# Nanobody variants against the endoribonuclease YoeB

An asparagine, its amide able both to donate and to accept hydrogen bonds, sat among aliphatic side chains and glutamates on the largely helical site of the bacterial endoribonuclease YoeB. Nanobody variants directed at this site were each compared with the reference, meaning the best design up to that point. All structures and verdicts on binding came from prediction, not measurement.

Target sequence: MPKKQKLKNLELSSTALKDLAYWQRTDPKKVERINALIEAILENPEVGIGKPERLKYNWEGLWSRRIDHTHRILYMVQGDTLFIAQMRFHY

Starting nanobody: ELQLVESGGGLVQAGGSLTVSCAASGFIFGLYILGWSRQAPGKERELVAYISTGGSTYYEDTVKGRFTISRDNAKNTLYLQMNSLKPEDTAMYYCARYLSLDGPPEYWGQGTQVTVSG

Predicted starting complex, target first:
Amino acid sequence: MPKKQKLKNLELSSTALKDLAYWQRTDPKKVERINALIEAILENPEVGIGKPERLKYNWEGLWSRRIDHTHRILYMVQGDTLFIAQMRFHY
Amino acid sequence: ELQLVESGGGLVQAGGSLTVSCAASGFIFGLYILGWSRQAPGKERELVAYISTGGSTYYEDTVKGRFTISRDNAKNTLYLQMNSLKPEDTAMYYCARYLSLDGPPEYWGQGTQVTVSG
Repeated sequence: MPKKQKLKNLELSSTALKDLAYWQRTDPKKVERINALIEAILENPEVGIGKPERLKYNWEGLWSRRIDHTHRILYMVQGDTLFIAQMRFHY
Repeated sequence: ELQLVESGGGLVQAGGSLTVSCAASGFIFGLYILGWSRQAPGKERELVAYISTGGSTYYEDTVKGRFTISRDNAKNTLYLQMNSLKPEDTAMYYCARYLSLDGPPEYWGQGTQVTVSG
């Protein structure tokens, strides 16, 4: 079986952009953490840093990874695009 | 490896136009505030413009209305369109990456020289 290819595209929701602006203003080191998480997700959406978890129920199709104890990055894969739904709070 | 590589500088007559570009690699381009700074001989580096992750822009008063900053996240490229150029715009132009609007840049490239002759 050929190796799973890295995702090629990244899209941020309007909520994710607002969350990013929040981190840039209040705790810019979180932007570096989020960068590392997104790089890992692009390499493998299901395995890697941040304790990847598949969400259930009303959140089906979404995954989470931990930014820190309180905050999560929520994402899904749509074709070859990684869609970031939000990057703040618990779901 | 993180890289910011400027290009497009050159010699231009006063009143002319020029676009400089910055190719970025080694980081998730769409997560960061990006900007242009410039340094004329014997002067300190000064901010020219920046563009947020959401597309909001800021311009230094001396370039406002003449310069346009833009970003293409699909191509990982930052642009500065410079119109109505003046001799005082002569400087080395640097692409810069910021973590926040209020902080200093973390990284900048080698620069591209823009020279405006009168």

Numbering ran sequentially along each chain, without an antibody scheme. In the starting model, that asparagine, target Asn35, met Ile28, Leu31 and Tyr32 of the binder's CDR1 loop. CDR2 touched target Leu20, and CDR3 lay beside target Pro28 and Glu32.

## 1. Leu31 to Ala and Arg97 to Lys

Changing binder Leu31 to Ala and Arg97 to Lys was strongly disfavored by the calculation. Leu31 had packed against target Leu20, Ile34, Asn35 and Ile38, while Arg97 in CDR3 had formed a salt bridge with target Glu32. The variant could not be placed reliably. Alanine probably left the hydrophobic patch uncovered, although the shorter reach of lysine may also have mattered.

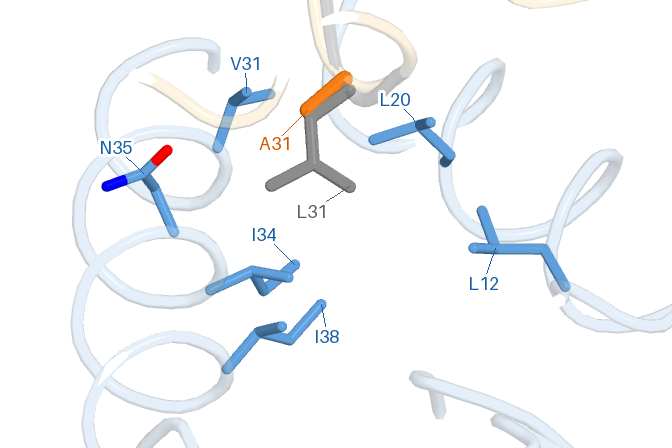
Binder Leu31 to Ala is overlaid on the reference pose near target Leu20, Ile34 and Ile38, with the old side chain gray, the new one orange and target residues blue. Only one of the repeated predictions is pictured each time, with dashes for its possible hydrogen bonds; only those that persist from model to model count as bonds in the text.

## 2. Leu31 to Phe and Tyr32 to Glu

The calculation heavily disfavored binder Leu31 to Phe combined with Tyr32 to Glu. Tyr32 had rested on target Val31, Glu32 and Asn35, hydrogen bonding to the glutamate and the asparagine. No dependable pose emerged. A carboxylate here could repel target Glu32, and phenylalanine might be too bulky for the leucine's place, but these effects were not separated.

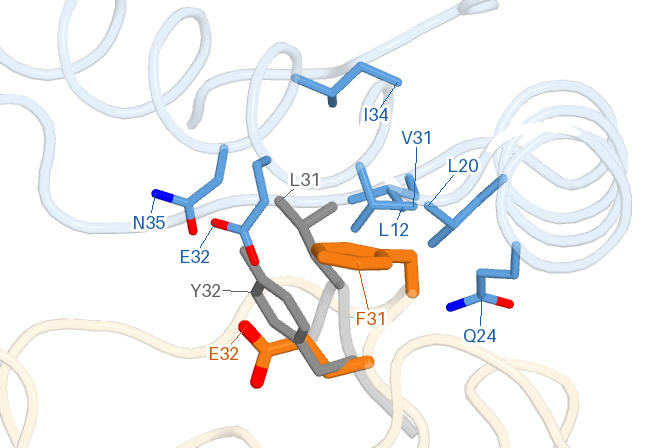
Binder Leu31 to Phe and Tyr32 to Glu are overlaid on the reference pose near target Leu20, Val31, Glu32 and Asn35.

## 3. Glu106 to Tyr

On its own, binder Glu106 to Tyr was disfavored by a wide margin. This CDR3 glutamate had sat close to the like charge of target Glu32, so a neutral replacement might have been expected to help. Instead the model lost confidence in the complex, which the original contacts did not explain.

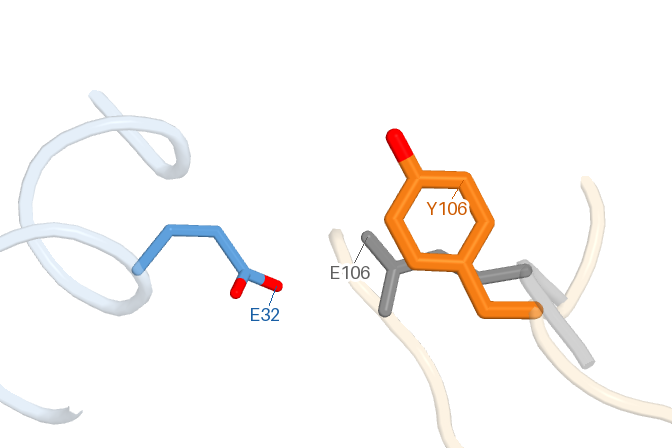
Binder Glu106 to Tyr is overlaid on the reference pose beside target Glu32.

## 4. Gly30 to Arg

Binder Gly30 to Arg was strongly disfavored. The CDR1 glycine had only grazed target Leu20, and the arginine variant had no trustworthy placement. A long, charged side chain may have been hard to accommodate beside a nonpolar surface, or may have distorted the loop.

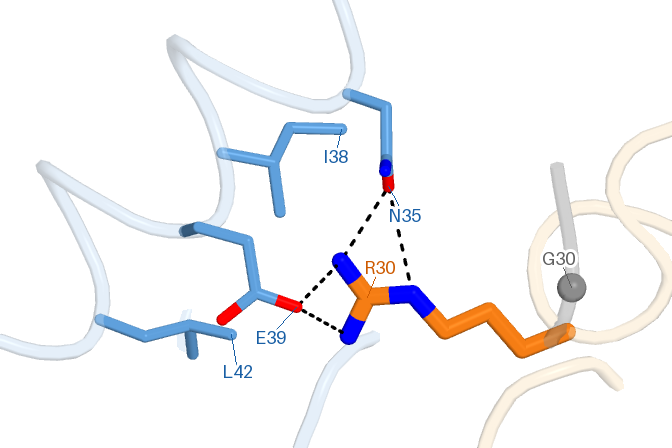
Binder Gly30 to Arg is shown with target Asn35, Ile38, Glu39 and Leu42.

## 5. Leu31 to His and Arg97 to Met

The variant carrying binder Leu31 to His and Arg97 to Met was sharply disfavored by the calculation. Its pose was uncertain, but histidine would bring a polar ring to target Leu20, Ile34 and Ile38, and methionine could not keep the salt bridge to target Glu32. Either change could have been responsible.

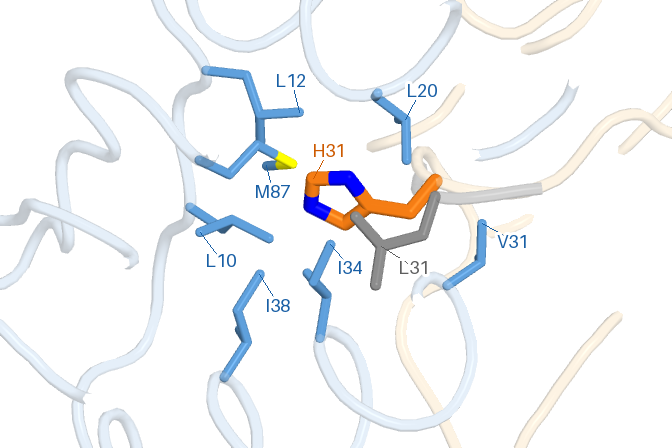
Binder Leu31 to His is overlaid on the reference pose among target Leu20, Ile34, Ile38 and Met87.

## 6. Tyr32 to Asp

The calculation strongly disfavored the single change of binder Tyr32 to Asp. Aspartate lacked the ring that had covered target Val31 and Asn35, and it would put negative charge near target Glu32. No reliable complex was obtained. The result isolated position 32 as sensitive, without distinguishing lost packing from repulsion.

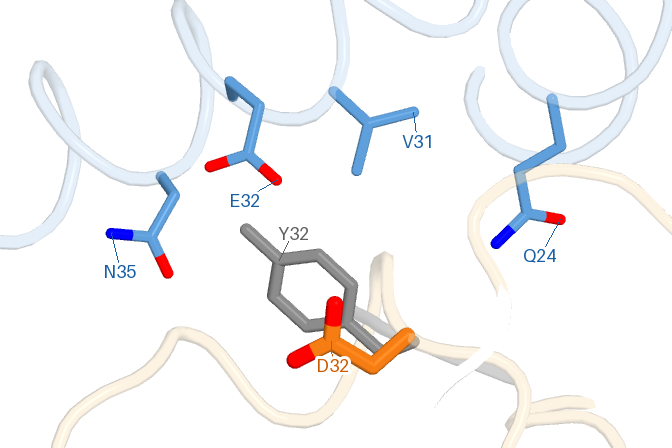
Binder Tyr32 to Asp is overlaid on the reference pose near target Gln24, Val31, Glu32 and Asn35.

## 7. Gly26 to Ala and Tyr32 to Asp

Pairing binder Gly26 to Ala with Tyr32 to Asp was also heavily disfavored. Gly26 in CDR1 had made only glancing contact with target Glu39, and the variant's position remained unresolved. Because the aspartate alone had caused a large decline, little could be concluded about the alanine except that it brought no rescue.

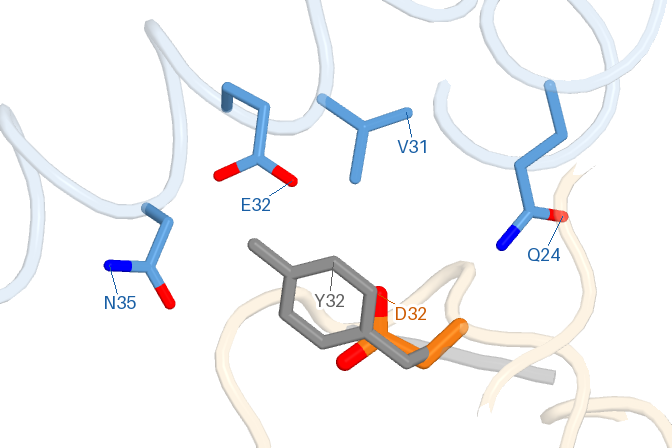
Binder Tyr32 to Asp from this variant is laid onto the reference pose beside target Val31, Glu32 and Asn35.

## 8. Thr53 to His and Arg97 to Tyr

Together, binder Thr53 to His and Arg97 to Tyr were disfavored by a large margin. Thr53 in CDR2 had leaned on target Leu20, and Arg97 had paired with target Glu32. The model gave no convincing arrangement for the variant. Crowding by either new ring was plausible, as was a cost from losing the positive charge.

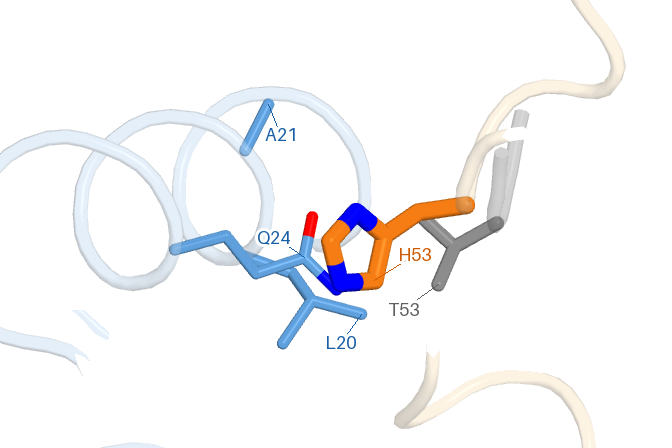
Binder Thr53 to His is overlaid on the reference pose near target Leu20, Ala21 and Gln24.

## 9. Ile28 to Val and Tyr32 to Arg

The calculation sharply disfavored binder Ile28 to Val with Tyr32 to Arg. Ile28 had packed against target Asn35, Ile38 and Glu39, and valine preserved its branched, nonpolar character. Arginine could in principle have paired with target Glu32, yet no credible pose resulted. Replacing the aromatic ring was the more drastic change and seemed the likelier cause, though it was not isolated here.

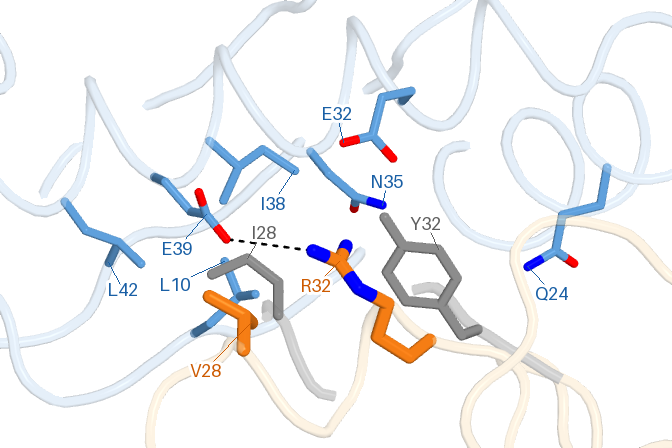
Binder Ile28 to Val and Tyr32 to Arg are shown with target Glu32, Asn35, Ile38 and Glu39.

## 10. Leu31 to His and Glu106 to Lys

Binder Leu31 to His, this time with Glu106 to Lys, was strongly disfavored. Lysine offered a charge complementary to target Glu32, but histidine again replaced the leucine that had filled the target's hydrophobic patch. With the complex poorly defined, the lysine's own effect was unknown. The starting design remained the reference.

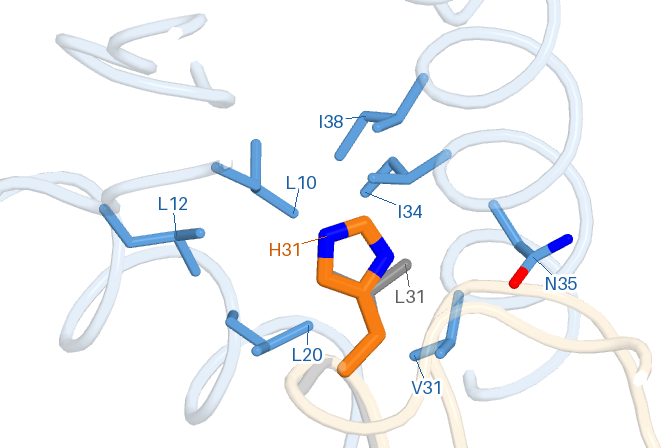
Binder Leu31 to His is laid onto the reference pose near target Leu20, Ile34, Asn35 and Ile38.

## 11. Leu34 to Met and Glu106 to Asp

Changing binder Leu34 to Met and Glu106 to Asp was favored by the calculation, and both changes entered the reference. Position 34 in CDR1 made no persistent target contact before or after. The shorter aspartate no longer sat close to target Glu32, which also lost its salt bridge with binder Arg97 and its hydrogen bond and packing with binder Tyr32.

Reduced repulsion may have helped, but tyrosine at 106 had removed the charge and fared far worse, so charge alone was an insufficient explanation. Methionine could instead have acted within the nanobody's fold.

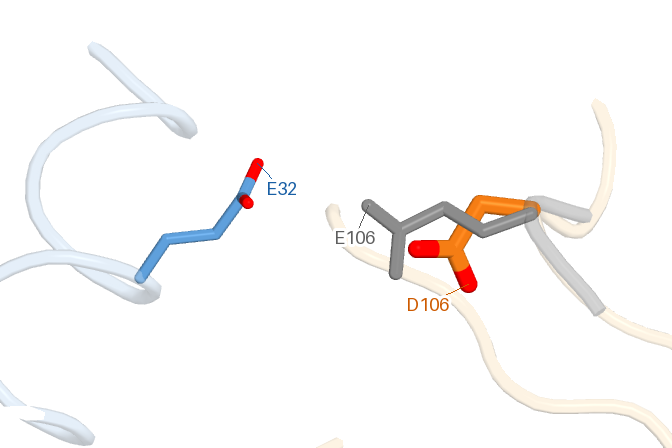
Binder Glu106 to Asp is shown with target Glu32.

## 12. Ile28 to Thr

Against the new reference, binder Ile28 to Thr was disfavored. Threonine kept the backbone hydrogen bond to target Asn35, added one to target Glu39, and bonded to both through its side chain. However, the isoleucine's packing against target Asn35, Ile38 and Glu39 disappeared. Nonpolar coverage appeared to be worth more here, perhaps because new hydrogen bonds largely replace ones already made with water.

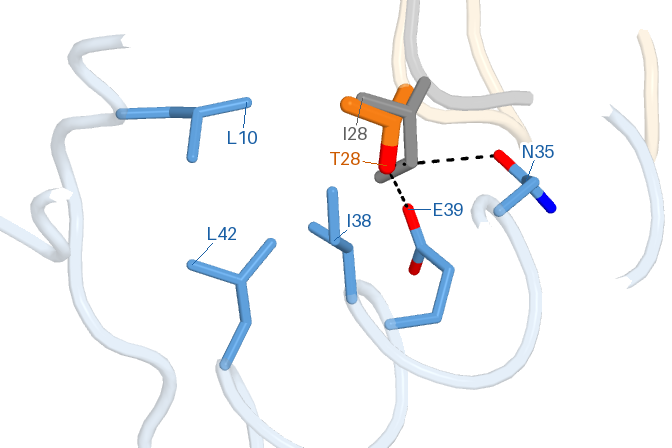
Binder Ile28 to Thr is shown with target Asn35, Ile38 and Glu39.

## 13. Ile28 to Val and Gly30 to Ala

The calculation favored binder Ile28 to Val with Gly30 to Ala, and the pair was carried forward. Valine retained the backbone hydrogen bond to target Asn35 and the packing against Asn35, Ile38 and Glu39. In the reference, Gly30 had brushed target Leu12 and Leu20, and alanine extended this light contact to Leu10.

A methyl group may have suited these leucines or steadied the loop where arginine had been too large, but neither change could be credited alone. Valine's acceptance here also pointed toward Tyr32 to Arg as the problem in variant 9.

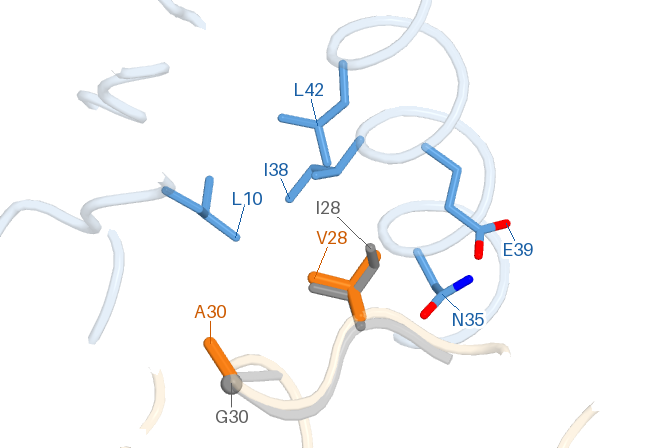
Binder Ile28 to Val and Gly30 to Ala are shown with target Leu10, Asn35, Ile38 and Glu39.

## 14. Leu101 to Pro

Binder Leu101 to Pro was favored and became part of the reference. The CDR3 leucine had made no lasting contact with the target, whereas proline settled against target Gln24. Because its ring restricts the backbone, proline may have helped both by adding contact and by holding the loop in a suitable shape.

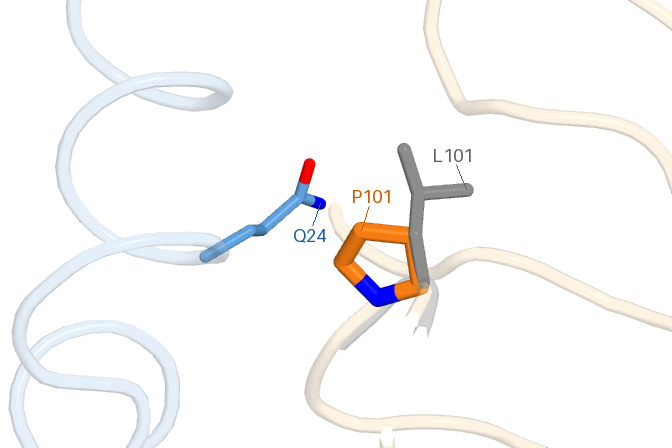
Binder Leu101 to Pro is shown with target Gln24.

## 15. Val28 to Pro and Leu31 to Pro

The combination of binder Val28 to Pro and Leu31 to Pro was heavily disfavored by the calculation. Besides their packing, both residues had made backbone hydrogen bonds, Val28 to target Asn35 and Leu31 to target Gln24. The variant had no well-defined pose. Proline lacks a backbone amide hydrogen and could have reshaped CDR1, disturbing bonds and packing together.

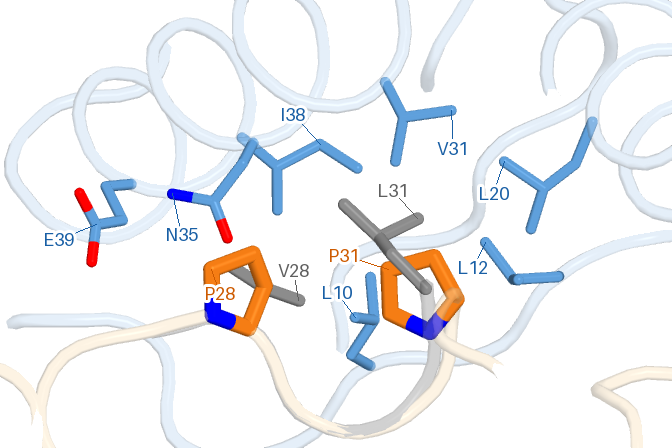
Binder Val28 to Pro and Leu31 to Pro are overlaid on the reference pose near target Leu20, Asn35, Ile38 and Glu39.

## 16. Leu99 to Gln

The calculation disfavored binder Leu99 to Gln. In the reference, this CDR3 leucine had lain against target Glu32. Glutamine hydrogen bonded to that residue instead and packed against target Pro28, while binder Tyr32 lost its hydrogen bond to target Asn35. The new contacts apparently did not make up for those given up.

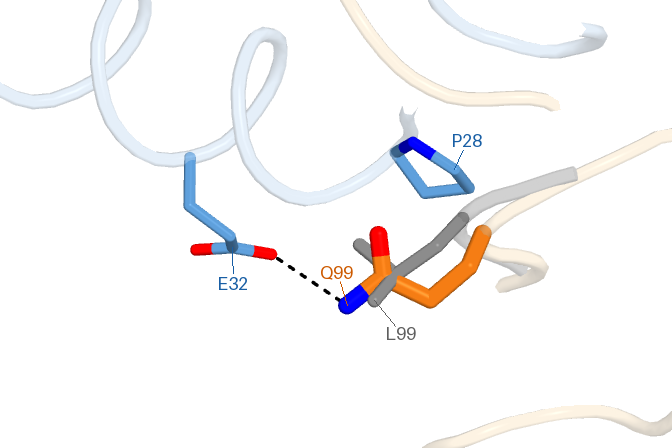
Binder Leu99 to Gln is shown with target Pro28 and Glu32.

## 17. Leu99 to Asn

Binder Leu99 to Asn was likewise disfavored. Packing at this position shifted from target Glu32 to target Pro28. Glu32 regained its salt bridge with binder Arg97 and its hydrogen bond and packing with binder Tyr32, but the tyrosine again lost its bond to target Asn35. Both amide variants thus suggested that this bond, or the leucine's packing, mattered more than polar contacts with Glu32.

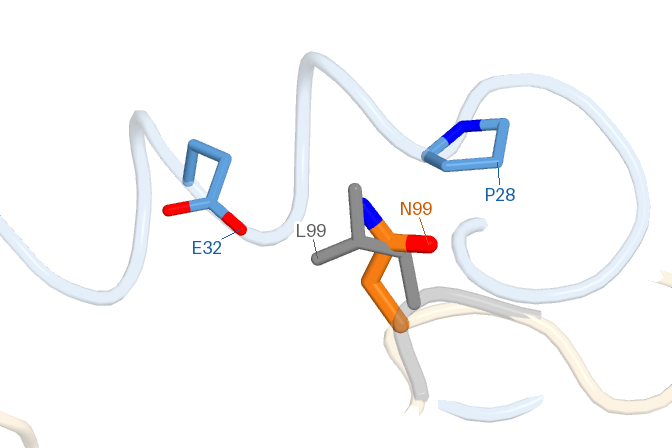
Binder Leu99 to Asn is shown with target Pro28 and Glu32.

## The final design and the target's preferences

Variant 14 was the best overall, and the calculation favored it strongly over the start. It carried Ile28 to Val, Gly30 to Ala, Leu34 to Met, Leu101 to Pro and Glu106 to Asp, and its interface was predicted with confidence.

Final nanobody: ELQLVESGGGLVQAGGSLTVSCAASGFVFALYIMGWSRQAPGKERELVAYISTGGSTYYEDTVKGRFTISRDNAKNTLYLQMNSLKPEDTAMYYCARYLSPDGPPDYWGQGTQVTVSG

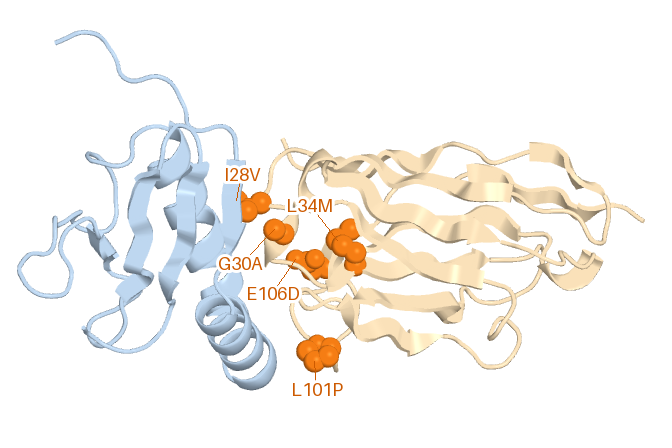
The whole final complex is shown with the target pale blue, the binder pale orange and side chains differing from the start as orange spheres.

The predictions favored an interface carried by CDR1 around target Asn35. Binder position 28 was best served by a branched nonpolar side chain against target Asn35, Ile38 and Glu39, and position 30 by a small one. Leucine at binder position 31 covered target Leu20, Ile34 and Ile38, and every variant replacing it fared far worse, although each also carried another change. Tyrosine was preferred at binder position 32, where it lay on target Val31 and hydrogen bonded to Asn35.

Around this core, binder Ile33 and Pro101 met target Gln24, binder Thr53 met target Leu20, and binder Ser100 met target Pro28. In CDR3, the predictions preferred proline to leucine at 101, and leucine to either amide at 99, beside target Glu32. Binder Met34 and Asp106 were supported only as a pair. Binder Arg97 was never changed alone, but its salt bridge was absent from the best model.

The predictions argued against charged residues at binder position 32, arginine at 30, tyrosine at 106 and paired prolines at 28 and 31. At positions 28 and 99, they favored keeping nonpolar packing over exchanging it for additional hydrogen bonds.